A lone aspartate is the only charged residue in the site considered here, a mostly helical patch otherwise rich in leucine and threonine. The target is a STAS domain-containing protein from Streptacidiphilus, possibly just one domain of it, and the binder is a nanobody.

Target sequence: MNHDQDRDRLSAPHSPGAGQPGTCTCETPPGGVLLYRLRGDHLGSIDFDKPLDGFRAVLVDFTDAGFFGSTALDALLGLRLDAQENGLPVHISAPPPLAARVLQLTGADTLFPRHASLDEALSALT

Starting nanobody: EVQLVESGGGLVQAGGSLRLSCVASGIEQDSPIKAWYRQPPGNERDWVATIFRRFGIYADSVKGRFTVSRDNAKNTLYLQMNSLEPEDTATYYCWDGGKMIWGQGTLVTVSS

This is the structural model for those sequences.
């Protein structure tokens, strides 16, 4: 039995983005990587709407993210389905402890190569 | 109070099939993400399958044999288990991602 999921999270957040409105911006660094940068708390869905044509990998970076809820995870899993249809891997970087926990509890962590930082992810992908 | 109640467990021969059900009772739905776990005797609880939308994600050990599905009108999560093997013997638990709660479990025993 995993009771950690029911713990109260009234404490100040560990993540630099916690308590901020959630945003998702898209960047195209060199090397054919489609980079989504998550910032702030993602309590709802995330729009991963960039066409995948012409890229060879997708990277979702959590460096500045805060809370990452199950509705946001559903959007991330949807992105993976779309990328899989196009033959593209989806990597994640720097998930904060709460986001990493949600990924583990749902088994979603088995679907995304994970990197400790954005720089490490970009080095691995380029 | 929201409760998850698993049923459908039992004794089955290797190669057989079972269908587990998990009924959510209480208020309403419910996150878009629900999952099945299992705890083999004397072991830790292991992830089995997750459903999001109508798509399933599966642990490698059960891919191709197990299918997760849901009936939102009945607030019920299903696990269809085919080609059962003795290593599938475990107590199976459903999990709800929105409330982050567990059911009480249903025992599946697969005999050789």
């Amino acid at each position: 039995m995993n009771h950690d999921q029911d713990r109260d999270r009234l404490s100040a957040p560990h993540s630099p983005g916690a308590g901020q409105p959630g945003t998702c911006t898209c960047e195209t660094p060199p090397g054919g990587v489609l980079l989504y940068r998550l910032r702030g708390d993602h309590l709802g869905s995330i729009d991963f709407d960039k066409p995948l044509d012409g890229f060879r990998a997708v990277l979702v970076d959590f460096t500045d993210a805060g809370f990452f809820g199950s509705t946001a995870l559903d959007a991330l899993l949807g992105l993976r389905l779309d990328a899989q249809e196009n033959g593209l891997p989806v990597h994640i970087s720097a998930p904060p402890p709460l986001a990493a926990r949600v990924l583990q509890l749902t088994g979603a962590d088995t679907l995304f190569p994970r990197h400790a930082s954005l720089d490490e992810a970009l080095s691995a992908l380029t | 109070e929201v409760q998850l109640v698993e049923s459908g467990g039992g004794l089955v021969q290797a190669g057989g099939s079972l269908r587990l059900s998990c009924v959510a009772s209480g208020i309403e739905q419910d996150s878009p993400i629900k999952a099945w776990y299992r705890q083999p005797p004397g072991n830790e609880r292991d992830w089995v399958a997750t459903i999001f939308r109508r798509f399933g994600i599966y642990a490698d050990s059960v891919k191709g044999r197990f299918t997760v599905s849901r009936d939102n009108a009945k607030n019920t999560l299903y696990l269809q288990m085919n080609s059962l093997e003795p290593e599938d013997t475990a107590t199976y638990y459903c999990w709800d991602g929105g409330k982050m709660i567990w059911g009480q479990g249903t025992l599946v025993t697969v005999s050789s």

All structures here were computed, and every verdict on binding is a prediction rather than a measurement. Each mutant was built on the baseline, meaning the best design so far, and compared with it. Numbering is sequential along each chain rather than by an antibody scheme.

## Mutant 1: T50D

T50D replaced a CDR2 threonine that lay against the target's Thr106 and hydrogen-bonded to its backbone. Judged against the baseline, the predicted hold on the target was far looser, and the edit was dropped. No reliable pose emerged. Burying a carboxylate against an uncharged surface was probably costly.

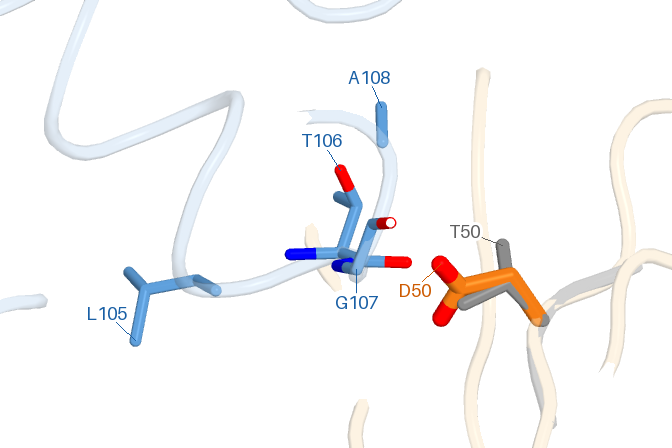
T50D, laid onto the baseline pose near target Leu105 to Ala108, with the old side chain gray, the new one orange and target residues blue. Throughout, dashed lines are the polar contacts of just the one model drawn; some don't hold up in repeat predictions, and the text doesn't count them.

## Mutant 2: F55H+I101V

F55H+I101V changed Phe55 in CDR2, which rested on the target's Leu81, and Ile101 in CDR3, which had no lasting target contact. With both edits in place, predicted affinity was higher, and this became the baseline. His55 still met Leu81 and Val101 remained off the interface, so the contacts neither explained the gain nor showed which edit supplied it.

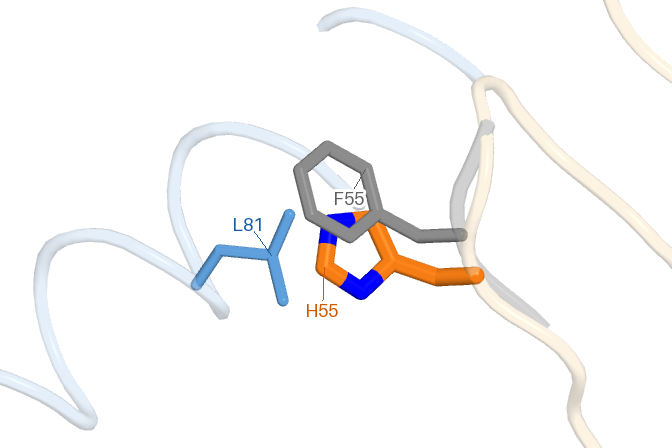
F55H beside target Leu81.

## Mutant 3: M100D

M100D altered a CDR3 methionine that only grazed the target's Leu105. The model expected binding to hold about level, so the baseline stood. Asp100 made no persistent contact, suggesting that this position was peripheral enough to leave a charge in solvent.

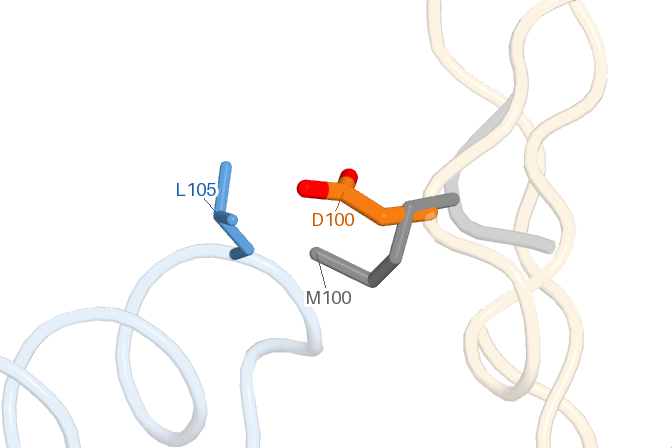
M100D near target Leu105.

## Mutant 4: H55V

H55V removed the histidine ring that lay against the target's Leu81. This edit was predicted to make binding weaker and was not kept. Val55 still reached Leu81, but a short, branched side chain may have covered it less well than a flat ring.

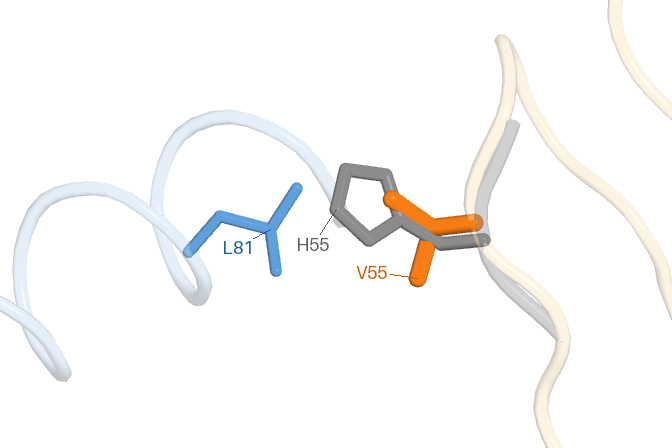
H55V beside target Leu81.

## Mutant 5: G98D+M100D

G98D+M100D placed aspartates in CDR3, where Gly98 had brushed the target's Ser70 and Met100 its Leu105. The modelled grip was neither firmer nor looser than the baseline's, and the pair was set aside. Asp98 formed a hydrogen bond to Ser70, while Asp100 again had no stable partner. In this combination, the added bond brought no evident gain.

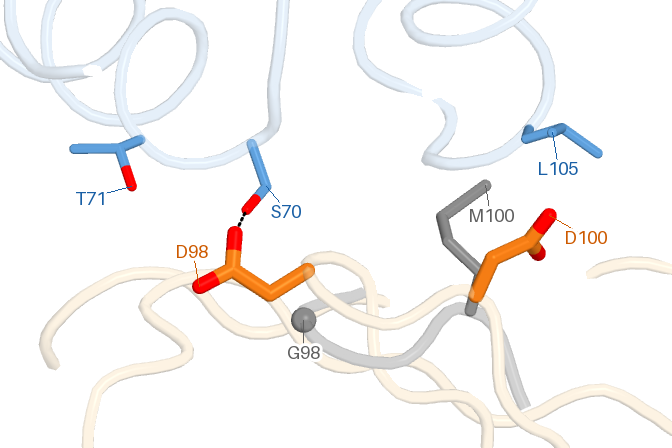
G98D+M100D with target Ser70, Thr71 and Leu105.

## Mutant 6: P32K+F52A

P32K+F52A changed Pro32 in CDR1, which sat against the target's Asp74, and Phe52 in CDR2, which covered its Leu77 and Leu81. Once both were in the sequence, computed affinity was much lower, and they were discarded. The model could not place the nanobody with confidence. Lysine near an aspartate might look attractive, but replacing proline can also loosen a loop. This mutant alone could not assign the loss to either edit.

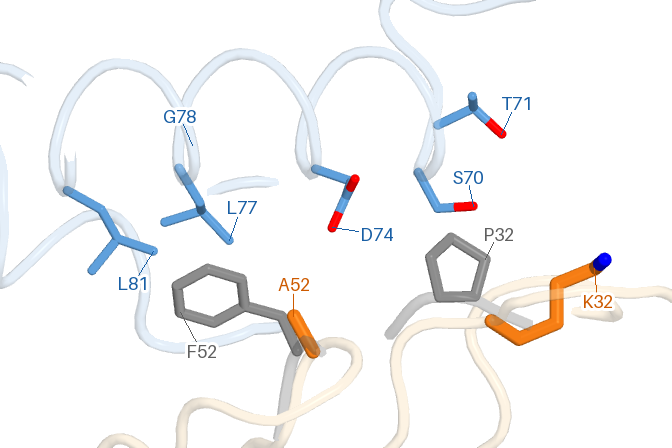
P32K+F52A, laid onto the baseline pose near target Asp74, Leu77 and Leu81.

## Mutant 7: F52V

F52V exchanged the ring covering the target's Leu77 and Leu81 for a small, branched side chain. The model expected binding to fall sharply, and Phe52 stayed. Val52 kept Leu77 and met the target's Asp74, but no longer reached Leu81. Size need not have been the cause: valine's branch close to the backbone may have fitted badly here.

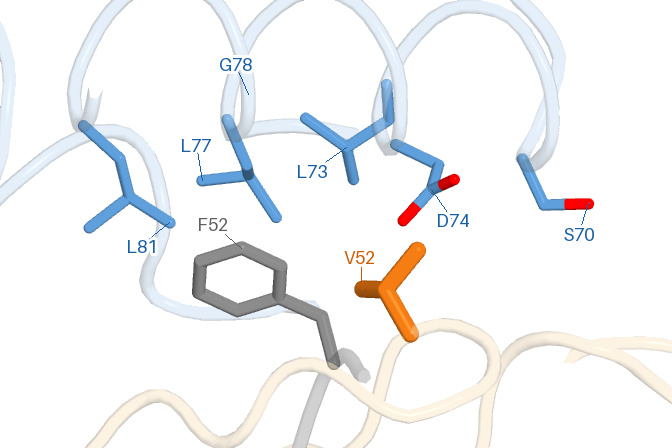
F52V among target Asp74, Leu77 and Leu81.

## Mutant 8: G98D

G98D, now on its own, replaced the glycine that skimmed the target's Ser70. On this prediction binding became stronger, and the edit joined the baseline. Asp98 hydrogen-bonded to Ser70, plausibly because a carboxylate is a good acceptor for a serine hydroxyl. The same bond had formed alongside M100D without a gain, a difference the contacts left unexplained.

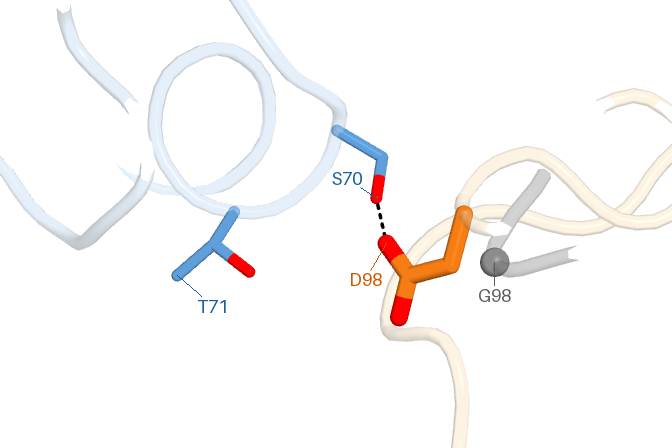
G98D beside target Ser70 and Thr71.

## Mutant 9: T50R

T50R put a long, positive side chain in place of the threonine bonded to the backbone of the target's Thr106. Against the baseline, the predicted hold was far looser, and Thr50 was retained. As with aspartate, no dependable pose was found. Both charges had now fared badly, suggesting a snug position suited to a small, neutral, polar residue.

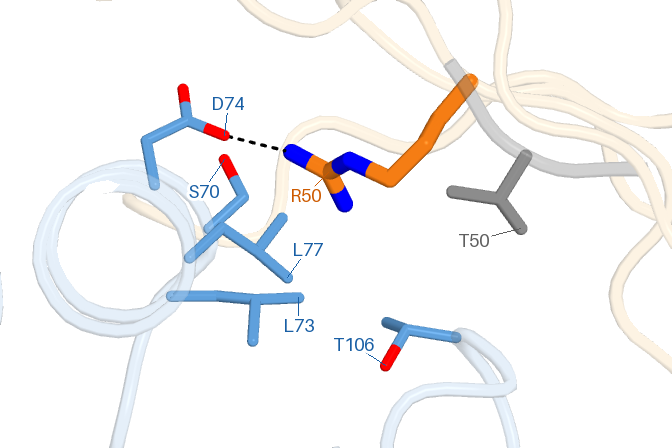
T50R, laid onto the baseline pose near target Leu73, Asp74, Leu77 and Thr106.

## Mutant 10: G97L

G97L added a side chain to a CDR3 glycine that had only light contact with the target's Ser70. With leucine there, predicted affinity was higher, and the edit was carried forward. Leu97 nestled against the target's Ser70 and Val102, while the nanobody's Trp95 traded contact with Thr106 for Leu105. The leucine probably filled vacant space and buried more nonpolar surface.

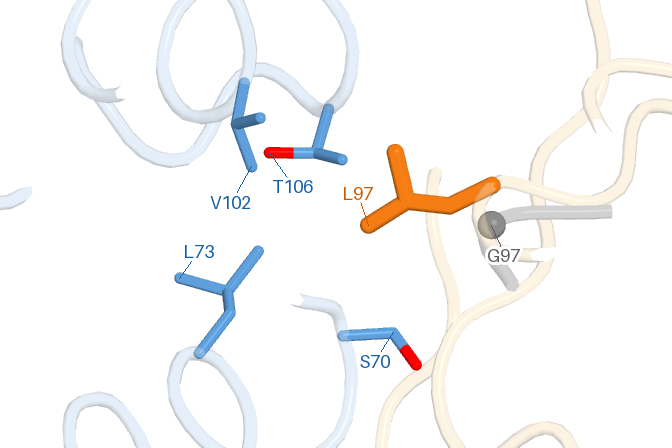
G97L among target Ser70, Leu73, Val102 and Thr106.

## Mutant 11: I57F+D98T

I57F+D98T altered Ile57 in CDR2, which touched the target's Leu77 and Leu111, and Asp98, the partner of its Ser70. The model expected binding to fall, so neither edit was adopted. Phe57 kept Leu111 but left Leu77 for the target's Gly107 and Ala108, and Thr98 preserved the hydrogen bond. Elsewhere, the nanobody's Leu97 gained contact with Thr106 and its Ile33 lost Ser70. Either the bulkier ring or the missing charge could have been responsible.

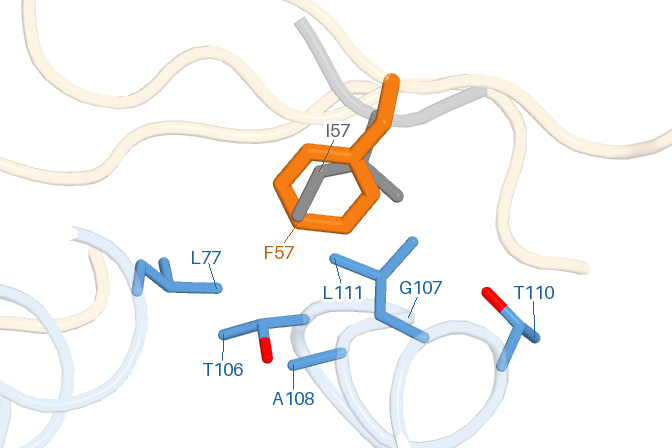
I57F with target Leu77, Gly107, Ala108 and Leu111.

## Mutant 12: F52H+R53N

F52H+R53N changed neighbors in CDR2. Phe52 covered the target's Leu77 and Leu81, while Arg53 lay along Asp74, forming a salt bridge with it and a hydrogen bond to its backbone. The pair was predicted to make binding much weaker and was rejected. His52 still touched both leucines, but Asn53 scarcely reached Asp74. Losing the salt bridge was a likely cause, though the more polar ring at 52 may also have contributed.

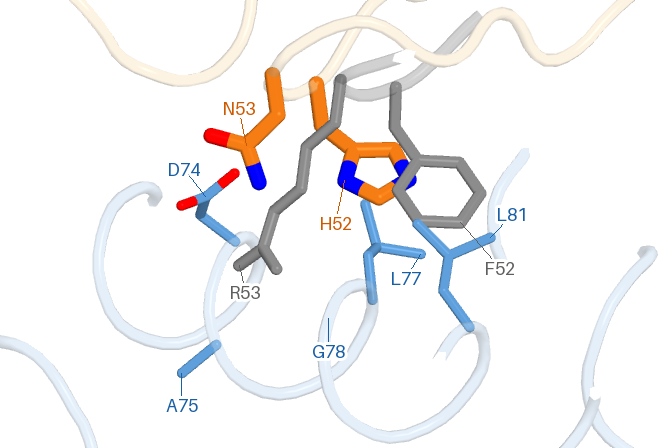
F52H+R53N with target Asp74, Leu77 and Leu81.

## Mutant 13: I33Y+R53Y

I33Y+R53Y introduced tyrosines for Ile33 in CDR1, seated among the target's Ser70, Leu73, Asp74 and Thr106, and for Arg53, the salt-bridge partner of Asp74. The computed hold was far looser than the baseline's, which stayed in place. The model gave no trustworthy pose. Crowding at 33 and loss of the positive charge at 53 were both plausible, and could not be separated.

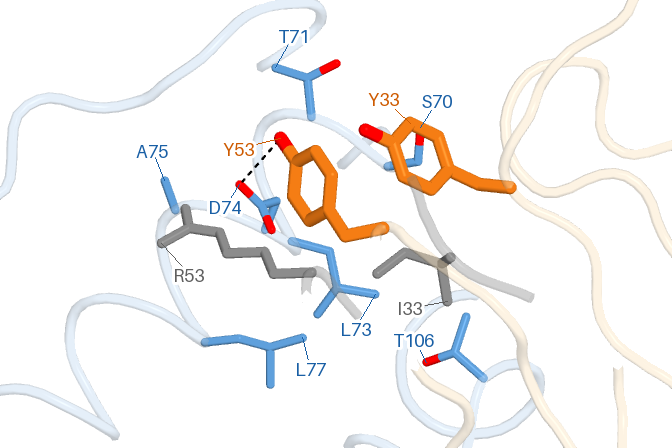
I33Y+R53Y, laid onto the baseline pose near target Ser70, Leu73, Asp74 and Thr106.

## Mutant 14: P32L

P32L replaced the proline now resting on the target's Ser70 and Asp74. With this edit, expected affinity was essentially unchanged, and Pro32 remained. Leu32 leaned on the target's Thr71 instead, apparently exchanging one set of contacts for another of similar value.

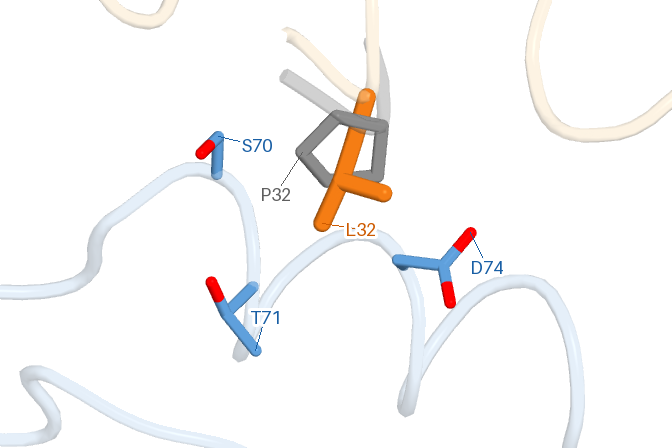
P32L near target Ser70, Thr71 and Asp74.

## Mutant 15: F52A+I57L

F52A+I57L removed the ring over the target's Leu77 and Leu81 and reshaped the isoleucine touching its Leu77 and Leu111. The model expected binding to hold roughly steady, and the baseline was kept. Ala52 only brushed Asp74 and Leu77, while Leu57 kept both leucines and added the target's Ala108.

The pose shifted. The nanobody's Pro32 reached Thr71, and its Arg54 hydrogen-bonded to the backbone of the target's Gly78. Arg53 gave up its bond to the Asp74 backbone and bonded to that residue through its own backbone. These adjustments may have offset the missing ring.

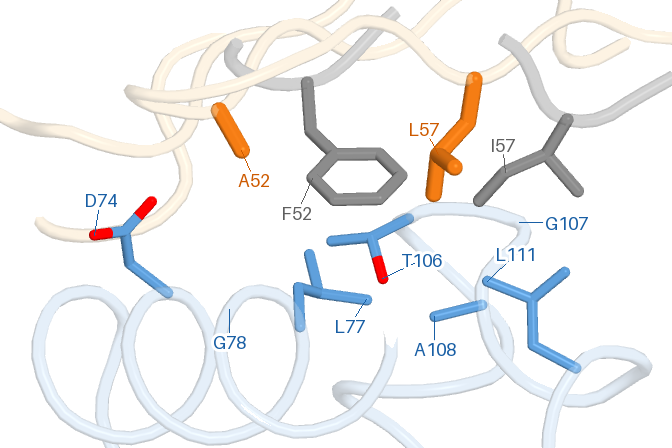
F52A+I57L with target Asp74, Leu77, Ala108 and Leu111.

## Mutant 16: F52A

F52A alone stripped the ring from the target's Leu77 and Leu81. Predicted binding was little different, so the edit was not adopted. Ala52 again made only faint contacts, the nanobody's Arg53 switched its hydrogen bond as before, and its Ile57 lost Leu77. Arg54 bonded to the target's Gly78 backbone and also settled against Leu81.

Alanine may thus have allowed a compensating rearrangement that valine did not. The result also cast suspicion on P32K in mutant 6, although that pair had been tested on an earlier baseline.

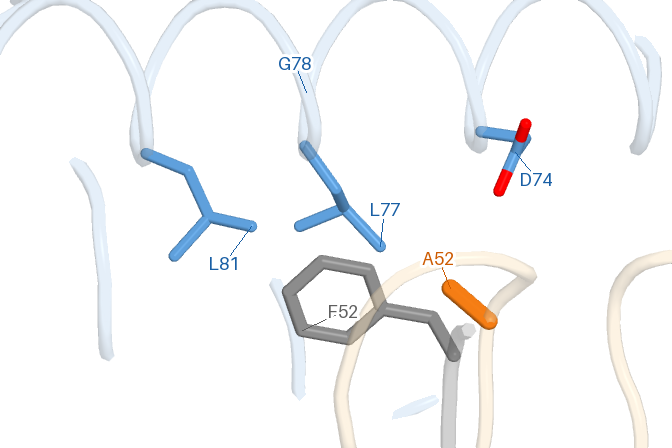
F52A among target Asp74, Leu77, Gly78 and Leu81.

## What the target wants

The best design carried F55H+G97L+G98D+I101V. It was predicted to bind far better than the starting nanobody, with a confidently modelled interface.

Final sequence: EVQLVESGGGLVQAGGSLRLSCVASGIEQDSPIKAWYRQPPGNERDWVATIFRRHGIYADSVKGRFTVSRDNAKNTLYLQMNSLEPEDTATYYCWDLDKMVWGQGTLVTVSS

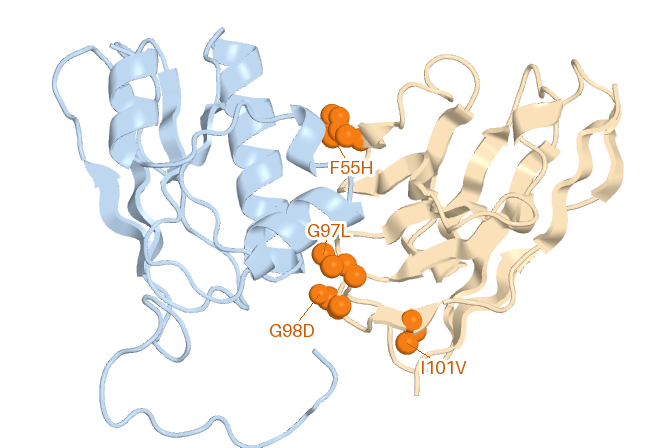
The final complex, with the target pale blue, the nanobody pale orange and side chains that differ from the start as orange spheres.

The predictions favored keeping a small, neutral hydrogen-bonding residue, Thr50, against the target's Thr106, and a long positive one, Arg53, against Asp74, though Arg53 was only ever changed alongside another residue. In CDR3, they favored a hydrophobic leucine at 97 to reach the target's Val102 and an aspartate at 98 to bond with Ser70.

The target's leucines were met by rings and aliphatic side chains: the nanobody's Ile33 at Leu73, Phe52 and His55 at Leu81, and Ile57 at Leu77 and Leu111. Its Tyr37, Trp47 and Trp95 engaged the target's Leu105 to Gly107 stretch but were never varied. Nanobody positions 32, 52 and 100 tolerated leucine, alanine and aspartate, respectively, without a predicted gain.

The predictions argued against either charge at nanobody position 50, valine at 52 or 55, and the combinations that removed Arg53. They also disfavored P32K+F52A and I57F+D98T. At position 52, where alanine was tolerated and valine was not, fit appeared to matter more than size.